How does an antibody grip a helical surface where greasy side chains lie among charged ones? It has to cover the nonpolar patches without stranding charges or backbone groups that would otherwise bond with water. The target here is an RNA-binding protein from Aureitalea marina. Every structure and binding outcome below is a computed prediction, not a measurement.

Target sequence: MAKRKRSEQSMGDALNEILGKGPLSRGLDKVRVAEAWNAVMGPAIEKYTDRIYLENQTLYVSLSSSVLREELSYGREKIVRLLNEQLEKELVKELVLR

Starting antibody Fv: VH: EVQLVQSGAELKKPGESLKISCKASGYSFITYLSVWVRQMPGEGLEWMGSIYPLDSDTRYSLSFEGRVTFSVDKSTTTAYLQWSSLKVSDSAIYYCARGDSLIYALLYLDPWGQGTLVTVSS VL: DIVMTQSPSSLSASVGDRVTITCRASQSIGKYLNWYQQKPGKAPKVLIYAASRLQSGIPSRFSGSGSGSHFTLTISSLQPEDFATYYCQEVNLNLRFTFGQGTKVEIK

Modelled complex:
């Protein structure tokens, strides 16, 4: 009883990982997005990037400089396009600068 | 209008000190990279180094490290290039330029200042 | 430091000719390469950035290609106003901007 039900859930979990829907795939996407941010934005911006995380196709970036955050806000759409180009997939729909 | 206006031509003797300026206007001076480029008479462009005004992070070309000093004044939005002891071989045109994008993947130098002619002769 | 080497150092061509200038980096620089034009007595201006992106206001006869360590600038049909010196320039992760030695283009 319990083993059979756990086995079916384990099968479903494995299928989700293969299809890119599981925790492992989402964790890899978060790492890949952070790497893409550093590649696209470069060392000067990387130095001021405190935290990056992706949730529901929204990329949240915490910047330690308010002047830099303001200046980058004018280029949000361009940054999103370049990040997805770097990633070779549409992982990011929106950029939020904090 | 985004502009870089450099200080005027200099006629100096070997061993003298010099500080030339690059006044920026029309953009957020402290968030964009400032770059210095030398062009000796009849020669190509040489990257001398860069300074990030926000934190004064400074990178020198190996050829110029220890030979020049970069600085910025955030209140006057001005970048400076300085020699403690000029040589005849320092005779050149010196340009300042802005790294025109915060997005590194698209970064190039624009605008450029008009150049400052420095002539060092005995 | 990365060394940027241009070929040729100079060339002469006629109006209407196709001109190709090459730039080689001593290390891979991805697509982080720019092309500038400089006319006598003037500051340089950018033509091409990120290896192949044409700057706004630059005629479409200019194009760039390449990645890694080998890059080209092409002028598809040389015009009299294209008499100038052309420079490639790398942008590396340490905020360095090394230029090639330049290619002087003379109109016959």
């Amino acid at each position: 009883m319990a083993k059979r039900k756990r086995s079916e859930q384990s099968m479903g979990d494995a299928l989700n990982e293969i299809l890119g829907k599981g925790p492992l795939s989402r964790g890899l996407d978060k790492v890949r997005v952070a790497e893409a941010w550093n590649a696209v934005m470069g060392p000067a911006i990387e130095k001021y990037t405190d935290r990056i995380y992706l949730e529901n196709q929204t990329l949240y970036v915490s910047l330690s400089s308010s002047v830099l955050r303001e200046e980058l806000s004018y280029g949000r759409e361009k940054i999103v396009r370049l990040l997805n180009e770097q990633l070779e997939k549409e992982l990011v729909k929106e950029l939020v600068l904090r | 209008e985004v502009q870089l206006v450099q200080s005027g031509a200099e006629l100096k003797k070997p061993g003298e000190s010099l500080k030339i300026s690059c006044k920026a206007s029309g953009y957020s001076f402290i968030t964009y990279l400032s770059v210095w480029v030398r062009q000796m008479p009849g020669e190509g462009l040489e990257w001398m180094g860069s300074i990030y005004p926000l934190d004064s992070d400074t990178r020198y070309s190996l050829s110029f490290e220890g030979r020049v000093t970069f600085s910025v004044d955030k209140s006057t939005t001005t970048a400076y290039l300085q020699w403690s002891s000029l040589k005849v071989s320092d005779s050149a045109i010196y340009y300042c330029a802005r790294g025109d994008s915060l997005i590194y993947a698209l970064l190039y130098l624009d605008p450029w200042g008009q150049g400052t002619l420095v002539t060092v002769s005995s | 430091d990365i060394v940027m080497t241009q070929s040729p150092s100079s060339l002469s061509a006629s109006v209407g000719d196709r001109v190709t200038i090459t730039c080689r980096a001593s290390q891979s620089i991805g697509k982080y390469l720019n092309w500038y034009q400089q006319k006598p007595g003037k500051a340089p201006k950018v033509l091409i950035y990120a290896a192949s992106r044409l700057q706004s206001g630059i005629p479409s006869r200019f194009s760039g290609s390449g990645s890694g360590s080998h890059f080209t600038l092409t002028i598809s049909s040389l015009q009299p106003e294209d008499f100038a010196t052309y420079y490639c320039q790398e942008v590396n992760l340490n905020l360095r901007f090394t230029f090639g030695q330049g290619t002087k283009v003379e109109i016959k």

H: and L: mark the antibody's heavy and light chains, numbered sequentially along each; unprefixed residues are the target's. Each trial mutates the incumbent, the best design so far, and is judged against it.

Q: Could H:S28N/H:T31V/L:L93Y give the binder a tighter hold on the target?

A: Yes, a tighter predicted hold, and this becomes the incumbent. In CDR-L3, L:L93 only grazed P43, whereas tyrosine lies against G42 and P43 and hydrogen-bonds to E46 and the N38 backbone. In CDR-H1, H:V31 adds E71 to threonine's contacts with V67 and L68, H:N28 stays peripheral, and H:I30 leaves V67. The tyrosine plausibly contributes most, though it is not isolated.

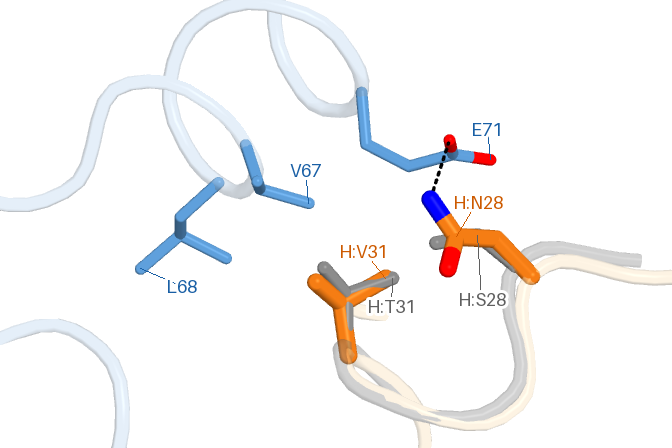
H:T31V and H:S28N near V67, L68 and E71, with old side chains gray, new ones orange and target residues blue. Here and below, any dashes link polar atoms that lie close in one sampled model; only those that persist from model to model count as bonds in the text.

Q: Rate H:I30T/H:A105P as positive, negative, or null for predicted affinity.

A: Negative, most likely. Position H:30 makes no lasting contact either way. In CDR-H3, proline still touches V40 but loses alanine's backbone hydrogen bond to it, probably because proline has no amide hydrogen. Neighbouring contacts with M41 and L68 also go.

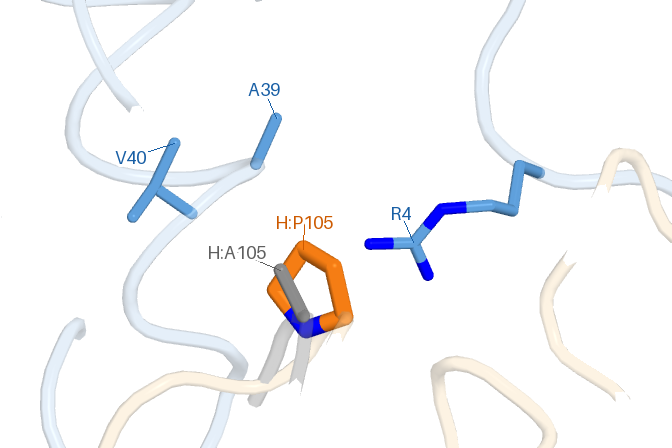
H:A105P with R4, A39 and V40.

Q: Up, down, or flat: predicted binding after H:L102F/L:L95I?

A: Down. H:F102 keeps E71 and L72 but trades L68 for I45, and H:I103 loses K78, while L:95 still meets P43. The ring may fit between the helices less well than leucine.

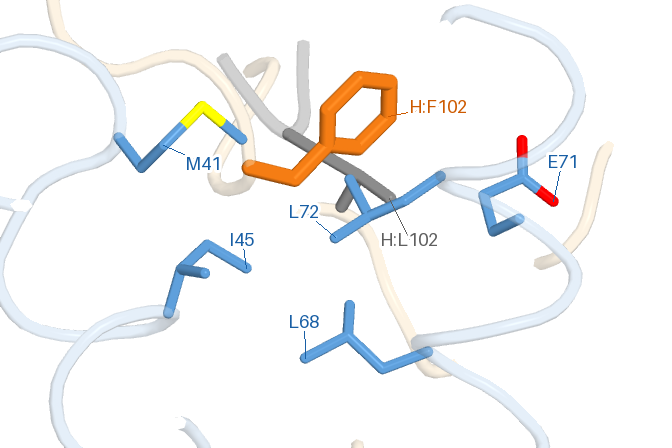
H:L102F among M41, I45, L68, E71 and L72.

Q: Does H:V31L/H:L102I/H:Y104N leave the target bound more firmly in the model?

A: No, far less firmly. The variant has no reliable placement, so contacts cannot explain the drop. The replaced residues covered V67, L68, E71 and L72, and the V40–G42 stretch.

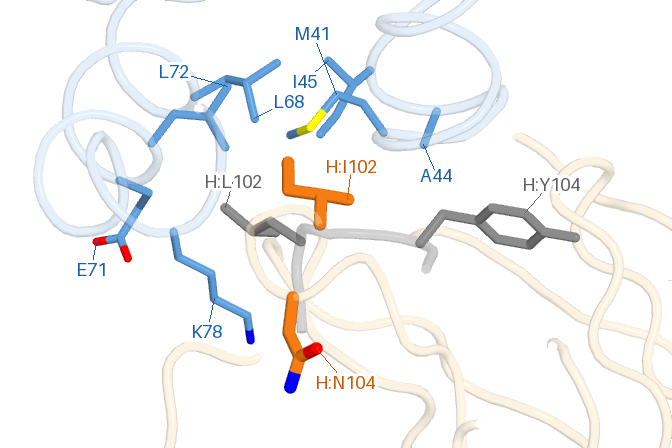
H:L102I and H:Y104N with M41, A44, I45, L68, E71, L72 and K78.

Q: Could H:V31L/H:Y32R tighten the predicted hold?

A: No, the hold stays similar, and the incumbent remains. Leucine keeps valine's partners, and arginine replaces tyrosine's hydrogen bond and packing against E71 with a salt bridge. H:V31L looks tolerable here, which points suspicion for the previous trial toward its CDR-H3 mutations.

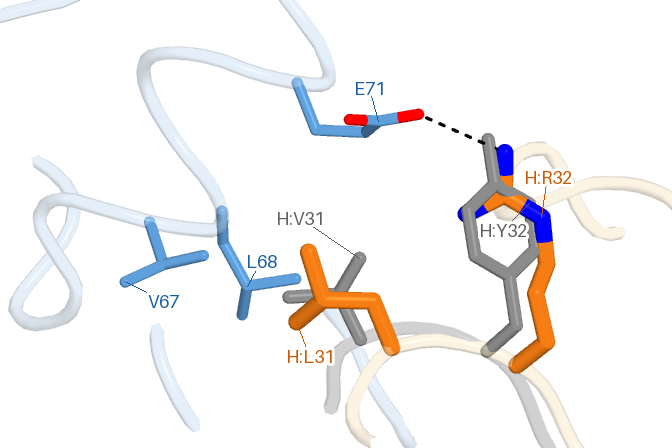
H:V31L and H:Y32R beside V67, L68 and E71.

Q: Rate H:L33F/H:D100A as positive, negative, or null for predicted affinity.

A: Positive, most likely, and both mutations carry forward. Phenylalanine reaches A44, where leucine had no persistent contact, although L:Y32 loses its hydrogen bond to the A39 backbone. H:100 stays off the target. Added nonpolar cover could explain the gain, as could removing a charge from the base of CDR-H3.

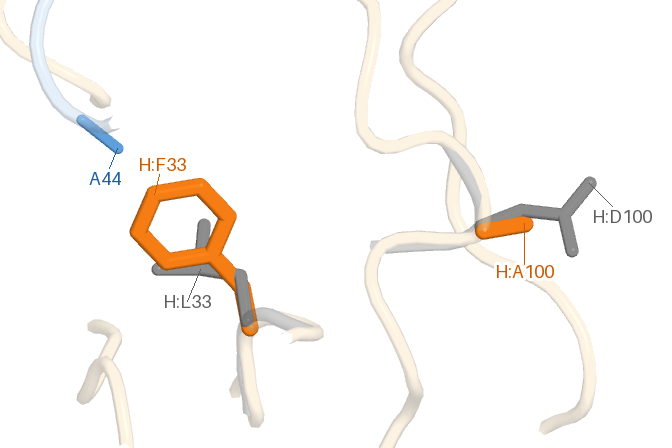
H:L33F and H:D100A, with A44.

Q: Up, down, or flat: predicted binding after H:V31T/H:I103L/L:Y93N?

A: Far down, with no dependable pose. H:I103 had nestled among V40, M41, K78, I79 and L82, and asparagine is probably too short to reproduce L:Y93's bonds. Blame cannot be apportioned.

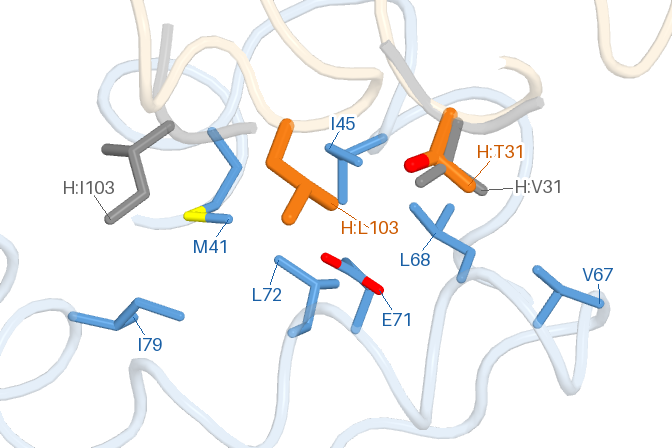
H:I103L and H:V31T laid onto the earlier pose, with M41, I45, V67, L68, E71, L72 and I79.

Q: Is H:V31R/H:L106W expected to bind the target more firmly than the incumbent?

A: No, much less firmly, and the pose is uncertain. Arginine puts a charge where valine met V67 and L68, while tryptophan may crowd leucine's place against K78 and L82.

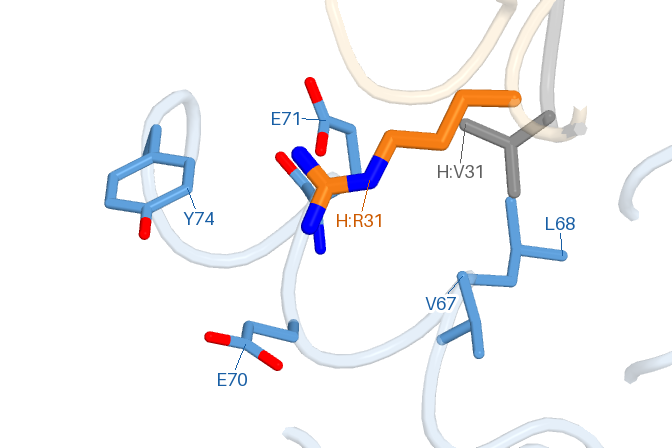
H:V31R laid onto the earlier pose, with V67, L68, E70, E71 and Y74.

Q: Could H:Y104P/H:A105P give a tighter predicted hold?

A: No, a far looser one. The prolines still touch M41 and V40, but both positions lose their backbone hydrogen bonds to V40, and L:Y93 loses N38, G42 and E46. Main-chain pairing seems to position the neighbouring loop too.

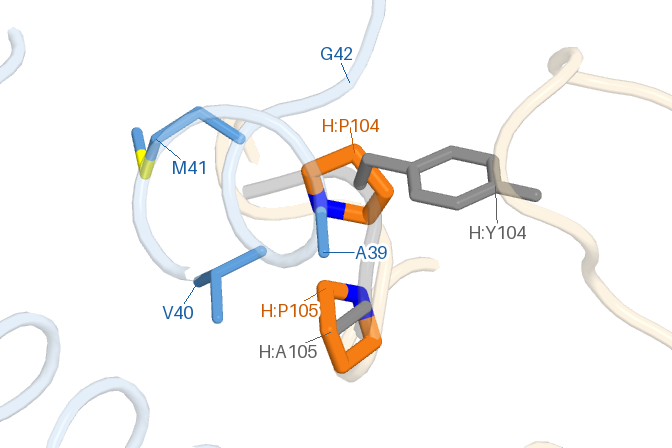
H:Y104P and H:A105P along A39, V40, M41 and G42.

Q: Rate H:D55Q/H:Y104E as positive, negative, or null for predicted affinity.

A: Strongly negative, most likely. In CDR-H2, neutral glutamine still rests on Y48 but gives up aspartate's hydrogen bond to it and the salt bridge with K47. H:E104 keeps its backbone bond yet stops covering M41, and L:Y93 loses its N38 bond. Either mutation could be costly.

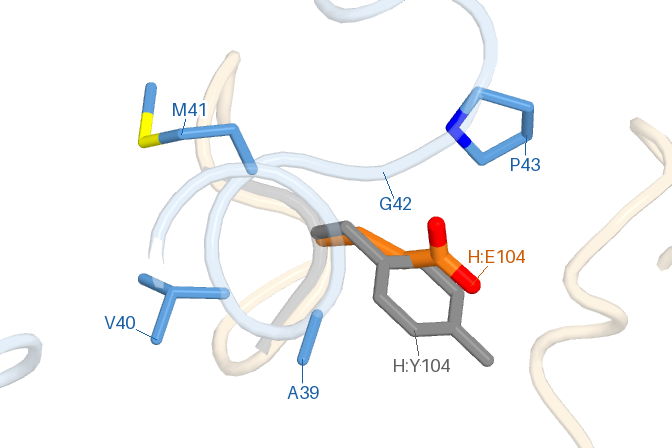
H:Y104E beside A39, V40, M41, G42 and P43.

Q: Up, down, or flat: predicted binding after H:N28L/H:L106E?

A: Sharply down, with no trustworthy pose. H:N28 only brushed V67 and E71, so the likelier cause is glutamate, which brings a charge to the spot where leucine packed against L82 and K78.

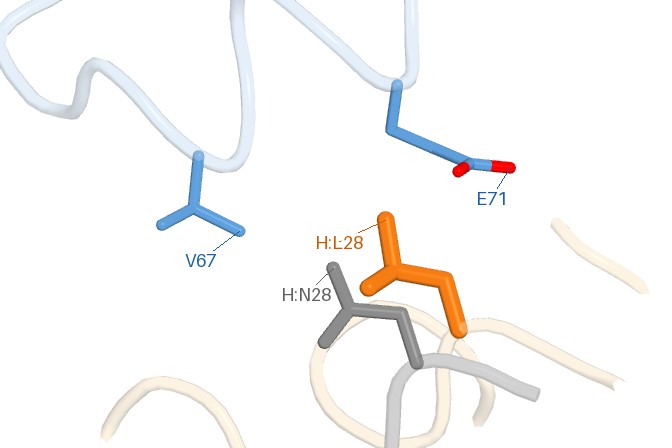
H:N28L near V67 and E71.

Q: Does H:Y52N/L:Y32F/L:Y93R leave the target bound more firmly in the model?

A: No, far less firmly. L:R93 keeps the N38 bond but loses G42, P43 and, despite its opposite charge, E46. H:N52 scarcely reaches A44, which tyrosine covered, and L:F32 loses a faint touch on A39. H:L102 also slips off E71 and L72 toward I45, suggesting that the lost rings helped seat the antibody.

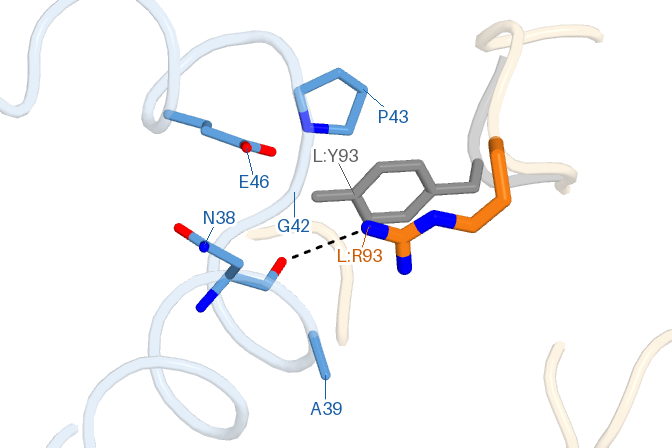
L:Y93R with N38, A39, G42, P43 and E46.

Q: Could H:Y104K/L:Y32F/L:Y93W tighten the predicted hold?

A: No, it loosens. L:W93 lies against N38, A39 and P43 without tyrosine's hydrogen bonds, so a ring alone seems insufficient. H:K104 bonds to the backbones of V40 and now M41, but no longer packs against M41. L:32 still just grazes A39.

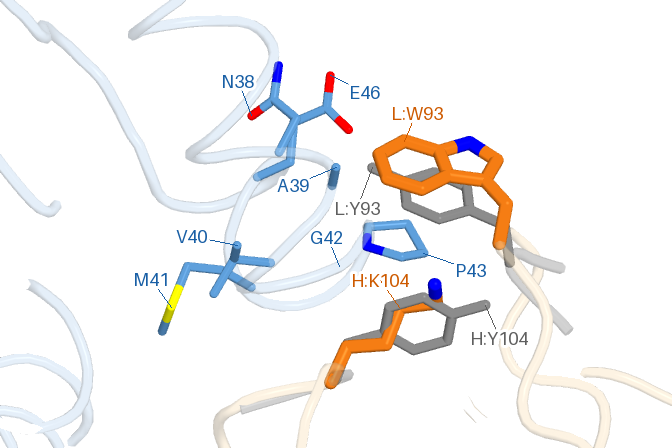
L:Y93W and H:Y104K with N38 through P43, and E46.

Q: Rate H:Y32E/H:I103L as positive, negative, or null for predicted affinity.

A: Negative, most likely. H:E32 abandons E71, as expected of like charges. H:L103 keeps M41, K78 and I79 but loses V40 and L82. Contacts gained by H:N28 and L:Y32 apparently do not compensate.

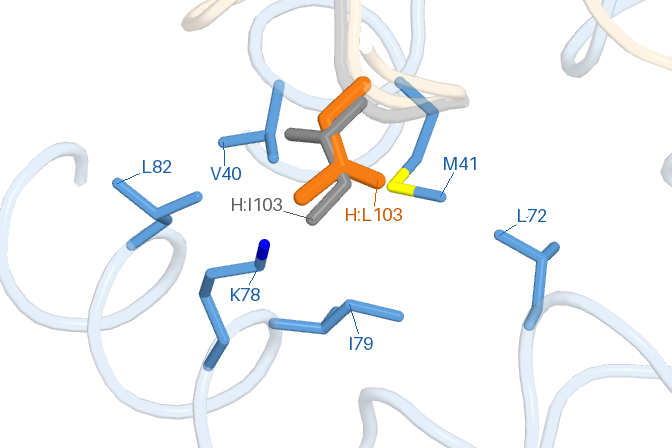
H:I103L among V40, M41, L72, K78, I79 and L82.

Q: Up, down, or flat: predicted binding after H:Y108R/L:Y32H?

A: Up, making this the incumbent. Neither new residue contacts the target consistently, and the old ones did little. H:Y104 gains a backbone hydrogen bond with M41 while H:I103 loses K78. CDR-H3 may settle differently, but the contacts give no clear explanation.

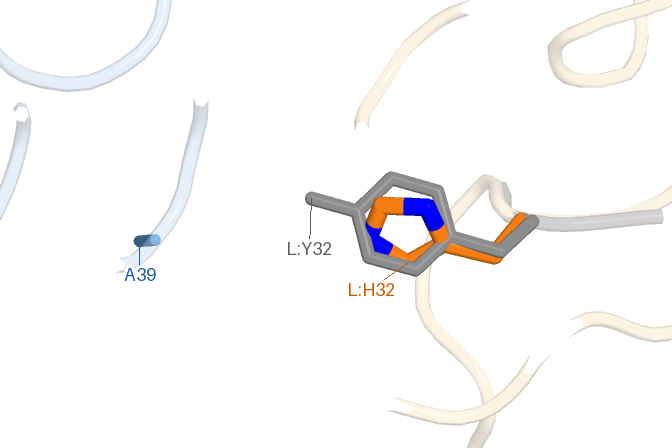
L:Y32H near A39.

Q: Is H:L54I/H:Y104Q/L:Y93F expected to bind more firmly than the incumbent?

A: No, much less firmly, and no convincing pose emerges. Phenylalanine lacks the hydroxyl that L:Y93 can offer E46, but H:54's packing against Y48 and H:104's against M41 are also at stake, so the cause stays open.

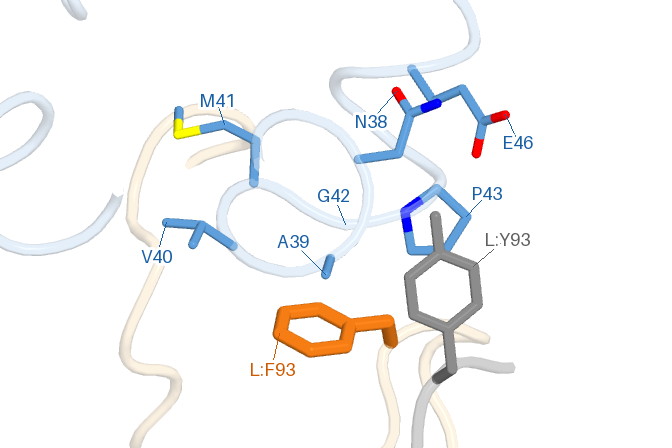
L:Y93F laid onto the earlier pose, with N38 through P43, and E46.

Q: Could H:I103L/L:H32Y give a tighter predicted hold?

A: No, a far looser one. Leucine again loses V40 and L82, here picking up K78, while L:Y32 hardly reaches A39. Contacts from H:Y52 to A44 and H:D57 to K47 return without rescuing it. Every variant carrying H:I103L falls behind, suggesting that isoleucine's branching fits better, though the mutation never appears alone.

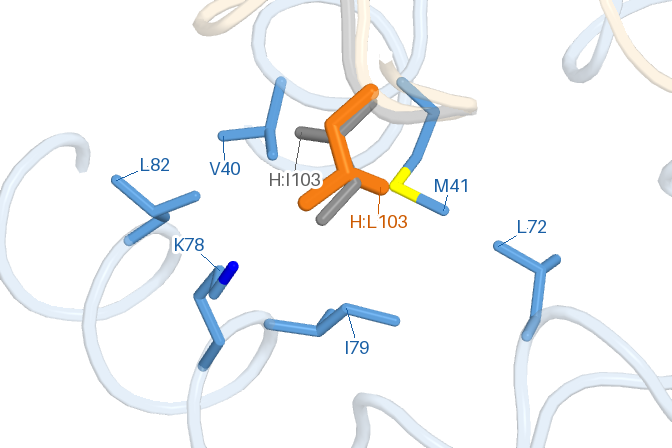
H:I103L with V40, M41, L72, K78, I79 and L82.

The best design is H:S28N/H:T31V/H:L33F/H:D100A/H:Y108R/L:Y32H/L:L93Y, predicted to bind far better than the start, with a confidently modelled interface.

Final sequence: VH: EVQLVQSGAELKKPGESLKISCKASGYNFIVYFSVWVRQMPGEGLEWMGSIYPLDSDTRYSLSFEGRVTFSVDKSTTTAYLQWSSLKVSDSAIYYCARGASLIYALLRLDPWGQGTLVTVSS VL: DIVMTQSPSSLSASVGDRVTITCRASQSIGKHLNWYQQKPGKAPKVLIYAASRLQSGIPSRFSGSGSGSHFTLTISSLQPEDFATYYCQEVNYNLRFTFGQGTKVEIK

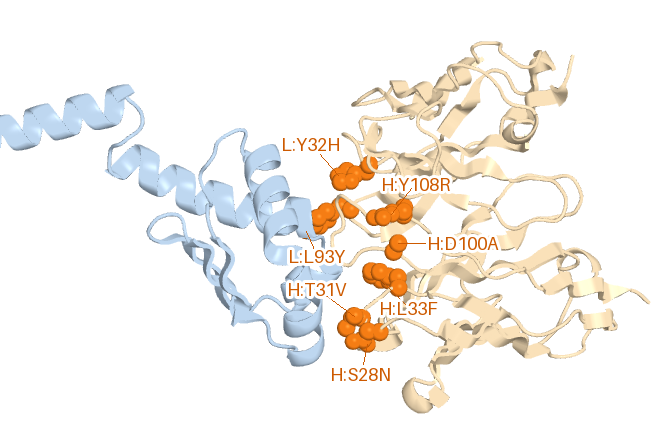
The final complex, target pale blue and binder pale orange, with side chains that differ from the start as orange spheres.

For this target, the predictions favor a nonpolar CDR-H3 with a backbone free to pair: leucine at H:102 against L68 and L72, isoleucine at H:103 among V40, M41, I79 and L82, tyrosine and alanine at H:104 and H:105 bonded to the V40–M41 main chain, and leucine at H:106 against K78 and L82.

Around that core, they favor tyrosine at L:93, combining a ring over G42 and P43 with bonds to N38 and E46, and nonpolar side chains at H:31, H:33, H:54 and L:95. The target's charges are met by a hydrogen-bond donor at H:32 for E71, aspartate at H:55 for K47, and arginine at L:53 for E85.

With the caveat that mutations always came in groups, the predictions argue against proline at H:104 or H:105, an acid facing E71, charge or extra bulk at H:106, and even conservative swaps at H:102, H:103 or L:93.